# Designing a nanobody against a Bacillus DUF6941 family protein

The target is a DUF6941 family protein from Bacillus.

Target sequence: MPRISSFMYCAIDDEGNNEMTTSINPDYIPGNYTFYSTFSIVDLKADRSYLLRLEFKDPNEEQVFITEDQKLESPVEDKVKKKHVGVLVNFEYKNVPLKQEGLYTTAVYVDNELIGDFTIPVYKGREDNE

Starting nanobody, numbered sequentially along the chain: QVQLVESGGGLVQAGGSLRLSCAASGFTFSVYDMYWYRQAPGKEREWVAAINSGGSSTRYADSVKGRFTISRDNAKNTVYLQMNSLKPEDTAVYYCNVNMYSFNGDYKEYWGQGTQVTVSA

Co-folded model of the target and the binder:
């Protein structure tokens, strides 16, 4: 059973760098925003394929979006004969509608099984301008 | 390949009822929210109803609230629209819809071919 060994959200900071973040802080809510995640899926069998699917849910557990199934292709191991491999996934949350503040969740499915869900708080930026 | 096939349309008198079905294949139906839309001749397609993946949450357009009920059977990969108290203004082609993001960031909409509902006065 493949598992996620790490997961992080990333966003573009004030200096234009894409950095790990613990929250998404839009200037306005509601609005459409772009951010990122990166995660590792480990304990994949090297000689088979898997289907990856992501679902993003709002604070009321309503679906914001869900992806199509993506074939997860193991790297070619022409010099190392491993039975189990890992892959690094980078995902762009492109132009995602964020309609309210609160805790959003990415759910990760491999072969239709939920293998993890990961929270990102979303709060309007610069609320403490005092 | 994602496929959606609507059925159950037909001719019915005002005040009557119809039940539409949408058979889904080519994706894992039970994890996707499903939608019904309709399009009357010469008008833009309009949203009618939505149901979440588990079937616990439903939403309706104001024009159909109290008359239409969306439901799903995840074991049969089918979404339904029960239409009661039908009015001539409900005359339209009814479409089943599912939407997905690709991993390239592209938004993809999948539609059935539609089923005609005609409500006579």
């Amino acid at each position: 059973m493949p598992r996620i060994s790490s997961f992080m959200y990333c966003a573009i900071d004030d200096e234009g760098n894409n950095e790990m973040t613990t929250s998404i802080n839009p200037d306005y809510i509601p609005g459409n925003y772009t951010f990122y995640s990166t995660f590792s899926i480990v304990d994949l069998k090297a000689d088979r394929s898997y289907l990856l699917r992501l679902e993003f849910k709002d604070p009321n557990e309503e679906q914001v979006f869900i992806t199509e199934d993506q074939k997860l292709e193991s790297p070619v191991e022409d010099k190392v004969k491993k039975k189990h491999v890992g892959v690094l996934v980078n995902f762009e949350y492109k132009n995602v509608p964020l309609k309210q503040e609160g805790l959003y969740t990415t759910a990760v499915y491999v072969d239709n099984e939920l293998i993890g869900d990961f929270t990102i708080p979303v709060y309007k930026g610069r609320e403490d301008n005092e | 390949q994602v496929q959606l096939v609507e059925s159950g349309g037909g001719l019915v008198q005002a005040g009557g009822s119809l039940r539409l079905s949408c058979a889904a294949s080519g994706f894992t139906f039970s994890v996707y929210d499903m939608y019904w839309y309709r399009q009357a001749p010469g008008k833009e397609r309009e949203w009618v109803a939505a149901i979440n993946s588990g079937g616990s949450s439903t939403r309706y357009a104001d024009s159909v609230k109290g008359r239409f009920t969306i439901s799903r059977d995840n074991a049969k990969n089918t979404v339904y629209l029960q239409m009661n108290s039908l009015k001539p203004e409900d005359t339209a082609v009814y479409y089943c819809n599912v939407n997905m993001y690709s991993f390239n960031g592209d938004y993809k909409e999948y539609w059935g071919q539609g089923t005609q509902v005609t409500v006579s006065a």

Every structure here is computed rather than measured, as is every verdict on whether a change helps, harms or maintains binding.

## CDR1 and the hydrophobic contacts of CDR3

What happens when the binder takes Y32V and G105F? In CDR1, Y32 lies against the target's R53 and I66 and hydrogen-bonds to the T67 backbone, while G105 in CDR3 only grazes target K94. The modelled interface deteriorates, and no reliable pose emerges. Valine lacks tyrosine's reach and hydroxyl, and phenylalanine may crowd CDR3, so either could be responsible.

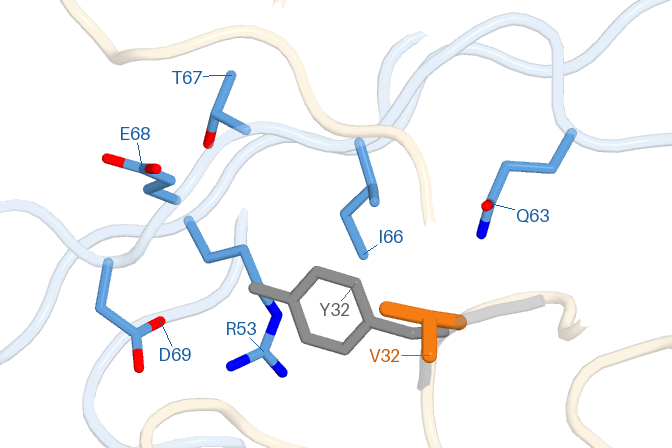
Y32V near target R53, I66 and T67, with the old side chain gray, the new one orange and target residues blue. These views use one predicted model apiece and draw its polar contacts as dashes; only those that persist from model to model count as bonds in the text.

How does CDR1 respond to T28L and V31M? T28 touches and hydrogen-bonds to the target's N112; V31 contacts R53 and I66 and makes a backbone hydrogen bond to Q63. The pair is predicted to be beneficial and becomes the baseline. L28 keeps only the packing on N112, while M31 retains I66 and Q63 but trades R53 for Y109. Extra nonpolar contact may outweigh the lost hydrogen bond.

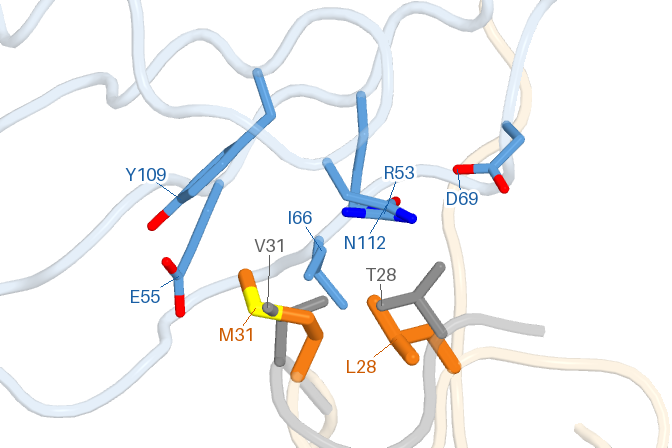
V31M and T28L beside target R53, I66, Y109 and N112.

What about S102R with F103T? The binder's S102 brushes target E68 and F91, whereas F103 nestles among L52, R53, L54, T67, Q70 and F91. This is expected to be a much weaker binder, and its placement is uncertain. Threonine is probably too small for that largely hydrophobic patch, though arginine may also fit poorly.

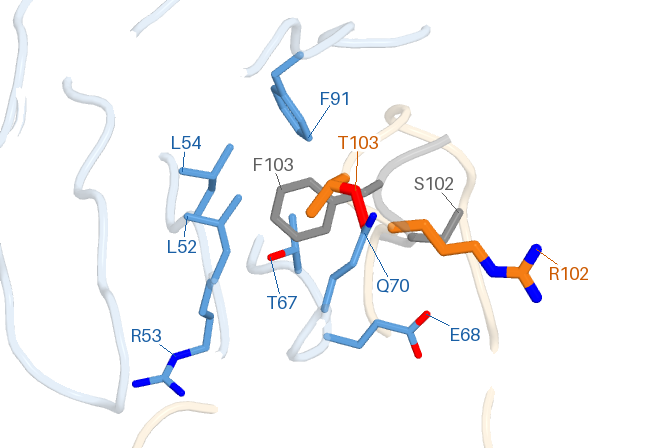
F103T and S102R with target L52, L54, E68 and F91.

Where do Y32G, D33I and F103E lead? Binder Y32 contacts target I66 and T67, D33 touches Q63 and bonds to it through the backbone, and F103 fills the patch around L52. The modelled interface deteriorates sharply, leaving no trustworthy pose. Removing both rings and placing a charge among leucines are plausible, inseparable causes.

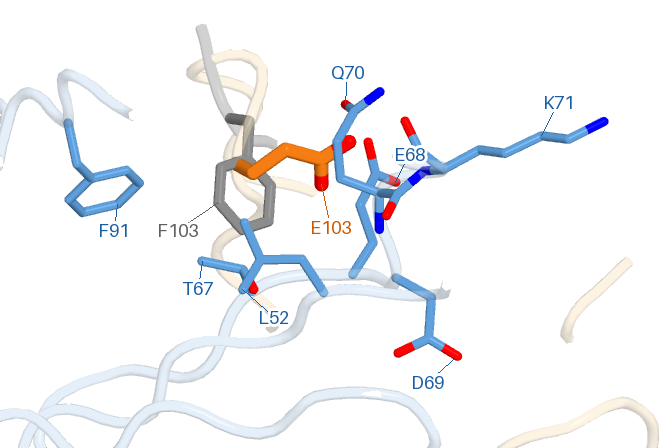
F103E near target L52, Q70 and F91, with the variant laid onto the earlier design's pose.

And if the binder carries N99K and F103M? N99 scarcely meets target I66, and F103 occupies that same hydrophobic patch. The modelled interface improves, so both changes join the baseline. K99 remains peripheral, and M103 keeps all the ring's partners except R53. Flexible, nonpolar methionine seems to suit the patch, but the contacts do not explain the gain.

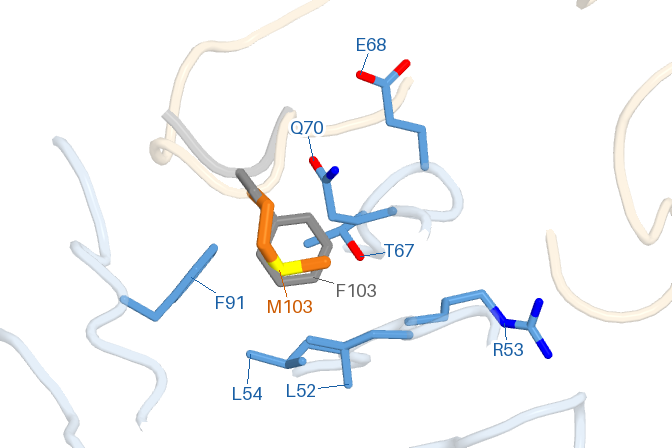
F103M among target L52, L54, T67, Q70 and F91.

What comes of restoring the original CDR1 with L28T and M31V, alongside S102G? L28 rests on the target's N112, M31 contacts Q63, I66 and Y109, and S102 skims T67, E68 and F91. The combination is predicted to be strongly deleterious. T28 now hydrogen-bonds to D69, and V31 regains R53 but loses Y109 and the Q63 bond. That fits the earlier CDR1 result, although G102, with unchanged contacts, might also loosen CDR3.

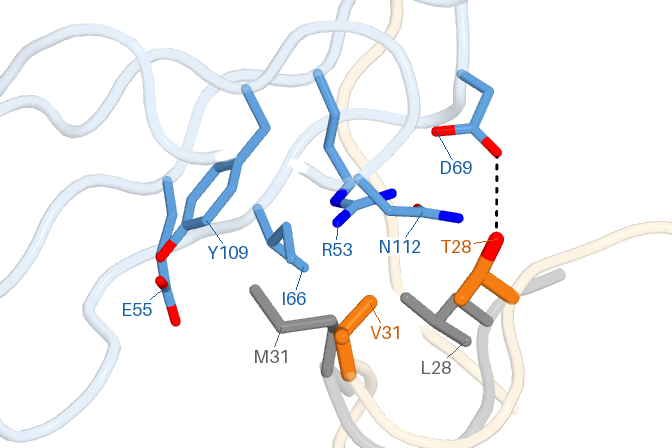
M31V and L28T near target R53, I66, D69, Y109 and N112.

## CDR3 beside K94 and the 65–68 segment

How do G105K and D106S fare? Binder G105 sits lightly against target F91, E92 and K94, and D106 forms a salt bridge with K94. A far weaker binder is expected. K105 finds no lasting partner, and S106 hardly reaches K94. Replacing an attractive charge pair with a lysine near another lysine probably hurts.

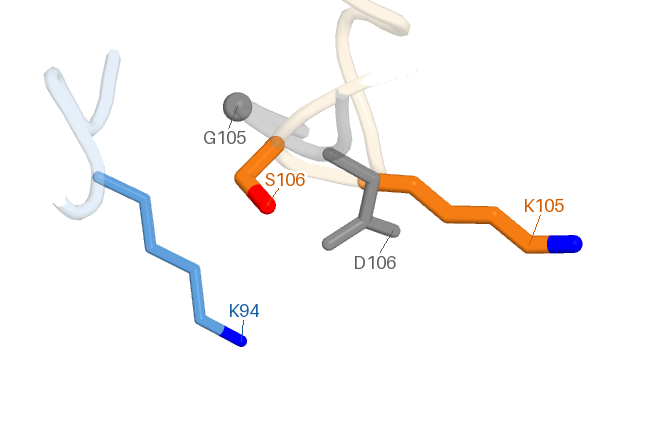
G105K and D106S near target K94, with the old binder laid onto the new pose.

What is the effect of N52S and Y101Q? The binder's N52, in CDR2, has no stable target contact. Y101 leans on target F65 and T67 and pairs backbone to backbone with I66 and E68. The modelled interface deteriorates. Yet Q101 preserves those contacts, S52 stays unengaged, and binder L28 picks up R53, so the contacts offer no clear explanation.

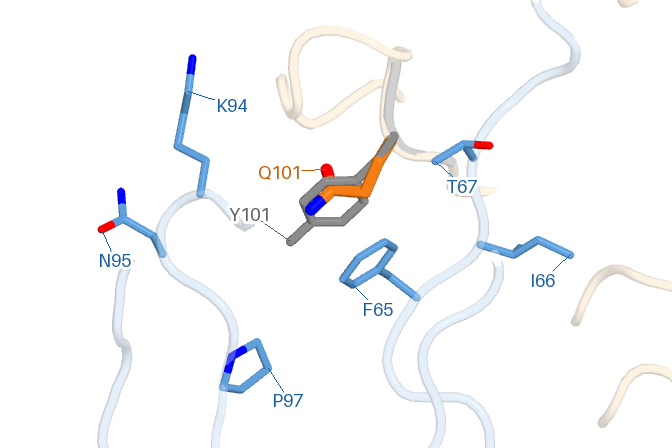
Y101Q beside target F65, I66 and T67.

## The contacts around R53, I66 and F91

What do L28Y, Y32L and S102R do together? L28 touches target N112, Y32 engages R53, I66 and T67, and S102 lies at the fringe of T67, E68 and F91. They are predicted to be highly deleterious, with no dependable pose. Leucine cannot supply Y32's hydrogen bond, and R102 appears in a second setback, but neither is tested alone.

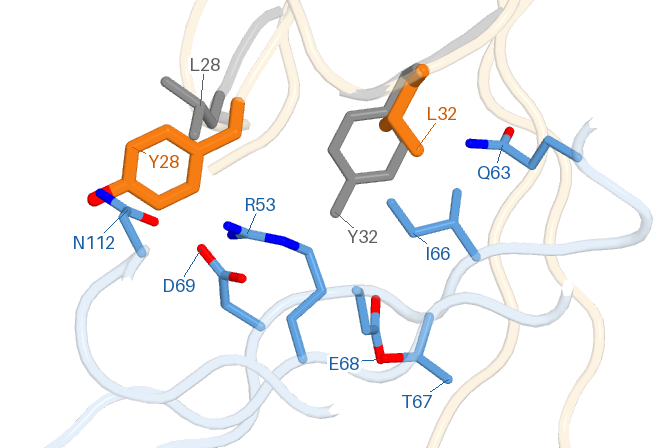
Y32L and L28Y near target R53, I66, T67 and N112, with the variant laid onto the earlier design's pose.

How does CDR3 take Y101F, G105Q and D106Q? Y101 lies along target residues 65–68, G105 skirts F91, E92 and K94, and D106 pairs with K94. The modelled interface deteriorates badly, and the binder cannot be placed with confidence. Phenylalanine removes only a hydroxyl, so the lost glycine and charge are likelier suspects.

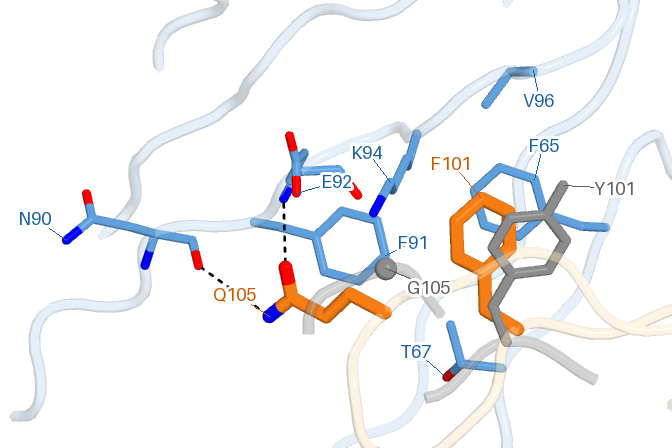
Y101F and G105Q with target F65, T67, F91, E92 and K94.

What follows from S102L and G105A? Both old residues make only glancing contact, S102 with target T67, E68 and F91, and G105 with F91, E92 and K94. The variant is expected to be a much weaker binder and has no convincing pose. These small residues may matter because space is tight, or because the loop needs a backbone shape that glycine allows.

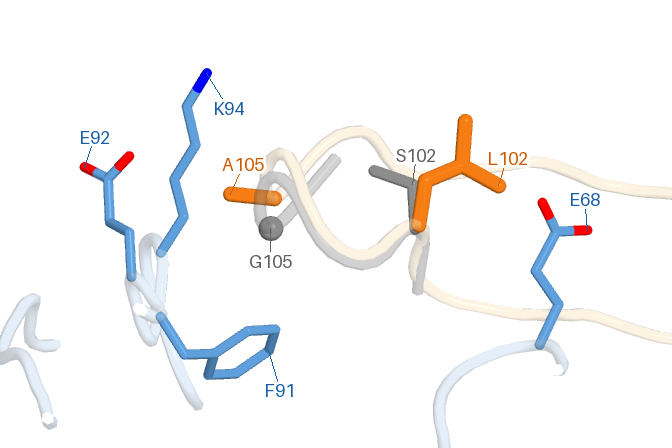
S102L and G105A near target E68, F91, E92 and K94.

What about D33L and Y101W? Binder D33 now just brushes target Q63, while Y101 packs against F65 and T67 and bonds to the I66 and E68 backbone. The pair is predicted to be neutral, and the baseline stays. L33 settles against Q63, W101 keeps the tyrosine's contacts, and binder L28 gains R53. Position 101 apparently has room for a larger ring.

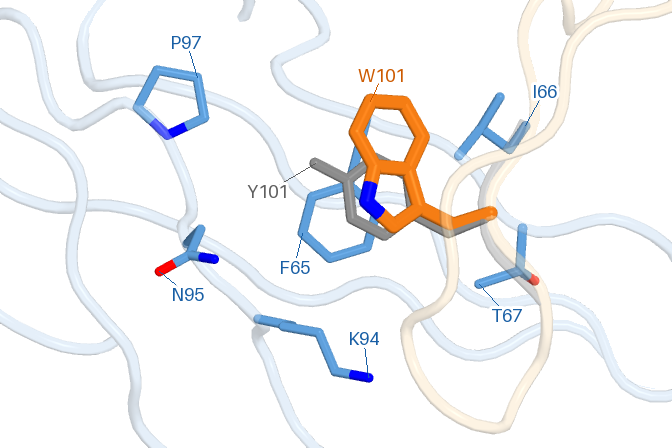
Y101W alongside target F65, I66 and T67.

How do two lysines, L28K and Y32K, behave in CDR1? L28 contacts the target's N112, and Y32 spans R53, I66 and the T67 backbone. The modelled interface deteriorates severely, with no credible pose. Positive charges near R53 may be repelled, though losing the tyrosine, as in earlier setbacks, could be enough.

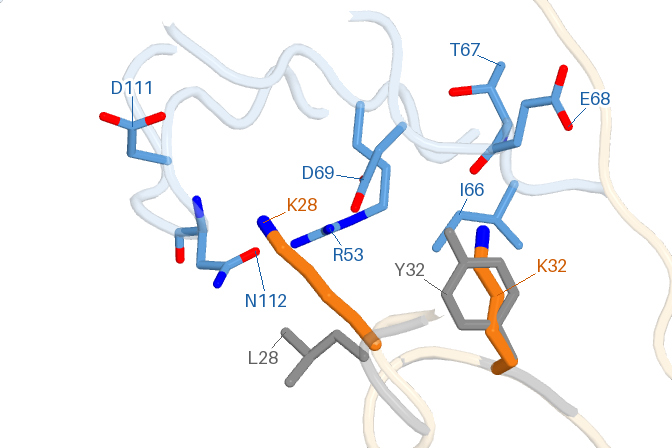
Y32K and L28K near target R53, I66 and N112, with the variant laid onto the earlier design's pose.

## The surface around F65, E68 and K94

What results from D106Y and Y110Q? The binder's D106 makes the salt bridge to target K94, and Y110 hydrogen-bonds to E68. A weaker binder is expected. Neither replacement holds a steady contact. Because D106 is also missing from two earlier losing variants, its charge looks the more important loss.

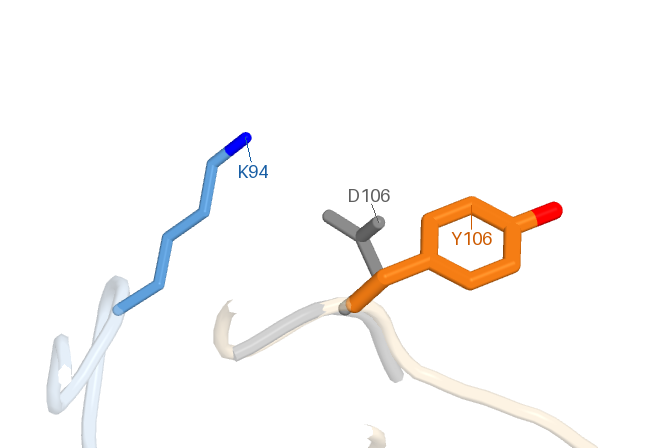
D106Y beside target K94.

Where do Y32N, K99I and Y101L take the design? Y32 contacts target R53, I66 and T67, K99 grazes I66, and Y101 runs along residues 65–68. The set is predicted to be strongly deleterious, and the pose is unresolved. Asparagine is polar but probably too short to stand in for Y32; the other changes may contribute too.

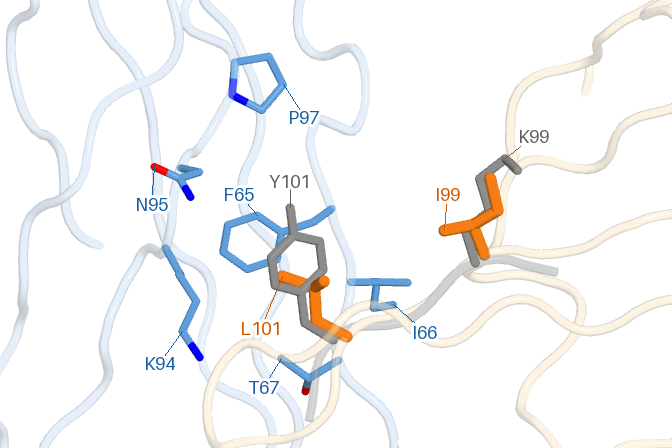
Y101L and K99I near target F65, I66 and T67.

What happens with L28F, Y101R and Y110F? L28 sits on target N112, Y101 contacts F65 and T67 while pairing with the I66 and E68 backbone, and Y110 bonds to E68. The modelled interface improves greatly, and all three changes enter the baseline.

F28 covers R53 as well as N112. R101 gives up T67, keeps F65 and the backbone pairing, and adds a hydrogen bond to the K94 backbone. F110 loses its E68 contact, while binder D33 packs against Q63 and N104 gains a backbone hydrogen bond to K94. A ring against R53 and extra bonds to K94 plausibly explain the gain, though no single change can claim it.

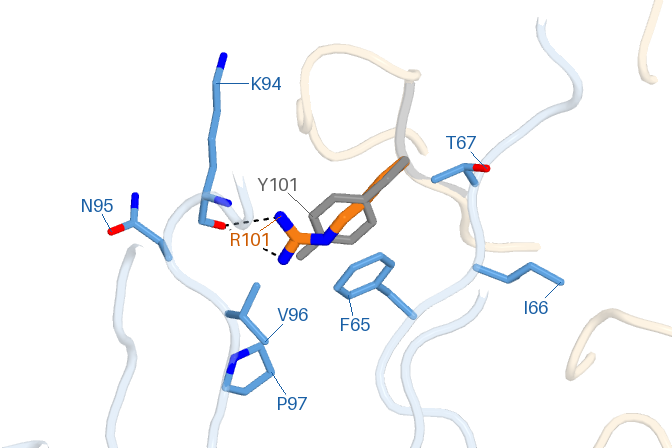
Y101R with target F65, I66, T67 and K94.

## What this target wants

This baseline is the best design overall, with a confidently modelled interface and far better predicted binding than the start. It differs by T28F, V31M, N99K, Y101R, F103M and Y110F.

Final sequence: QVQLVESGGGLVQAGGSLRLSCAASGFFFSMYDMYWYRQAPGKEREWVAAINSGGSSTRYADSVKGRFTISRDNAKNTVYLQMNSLKPEDTAVYYCNVKMRSMNGDYKEFWGQGTQVTVSA

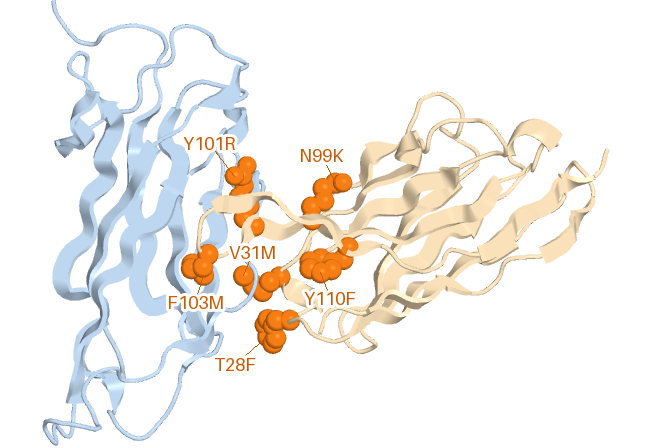
The whole final complex, with the target pale blue, the binder pale orange and side chains that differ from the start as orange spheres.

In the binder's CDR1, the predictions favor phenylalanine at 28 against target R53 and N112, methionine at 31 reaching I66 and Y109, and tyrosine at 32 engaging R53, I66 and the T67 backbone.

In CDR3, they favor backbone pairing between position 101 and target I66 and E68, with a side chain that covers F65; arginine also reaches the K94 backbone. Position 103 suits a sizeable hydrophobic residue, such as methionine, against L52, L54 and F91. Binder D106 complements target K94, while the untested M100 and K108 meet E68 through packing and a salt bridge, respectively.

The predictions argue against replacing Y32, S102, G105 or D106, and against a small polar or acidic residue at 103. Every such variant ranks lower, but each carries several changes, so these preferences are inferred from recurring patterns.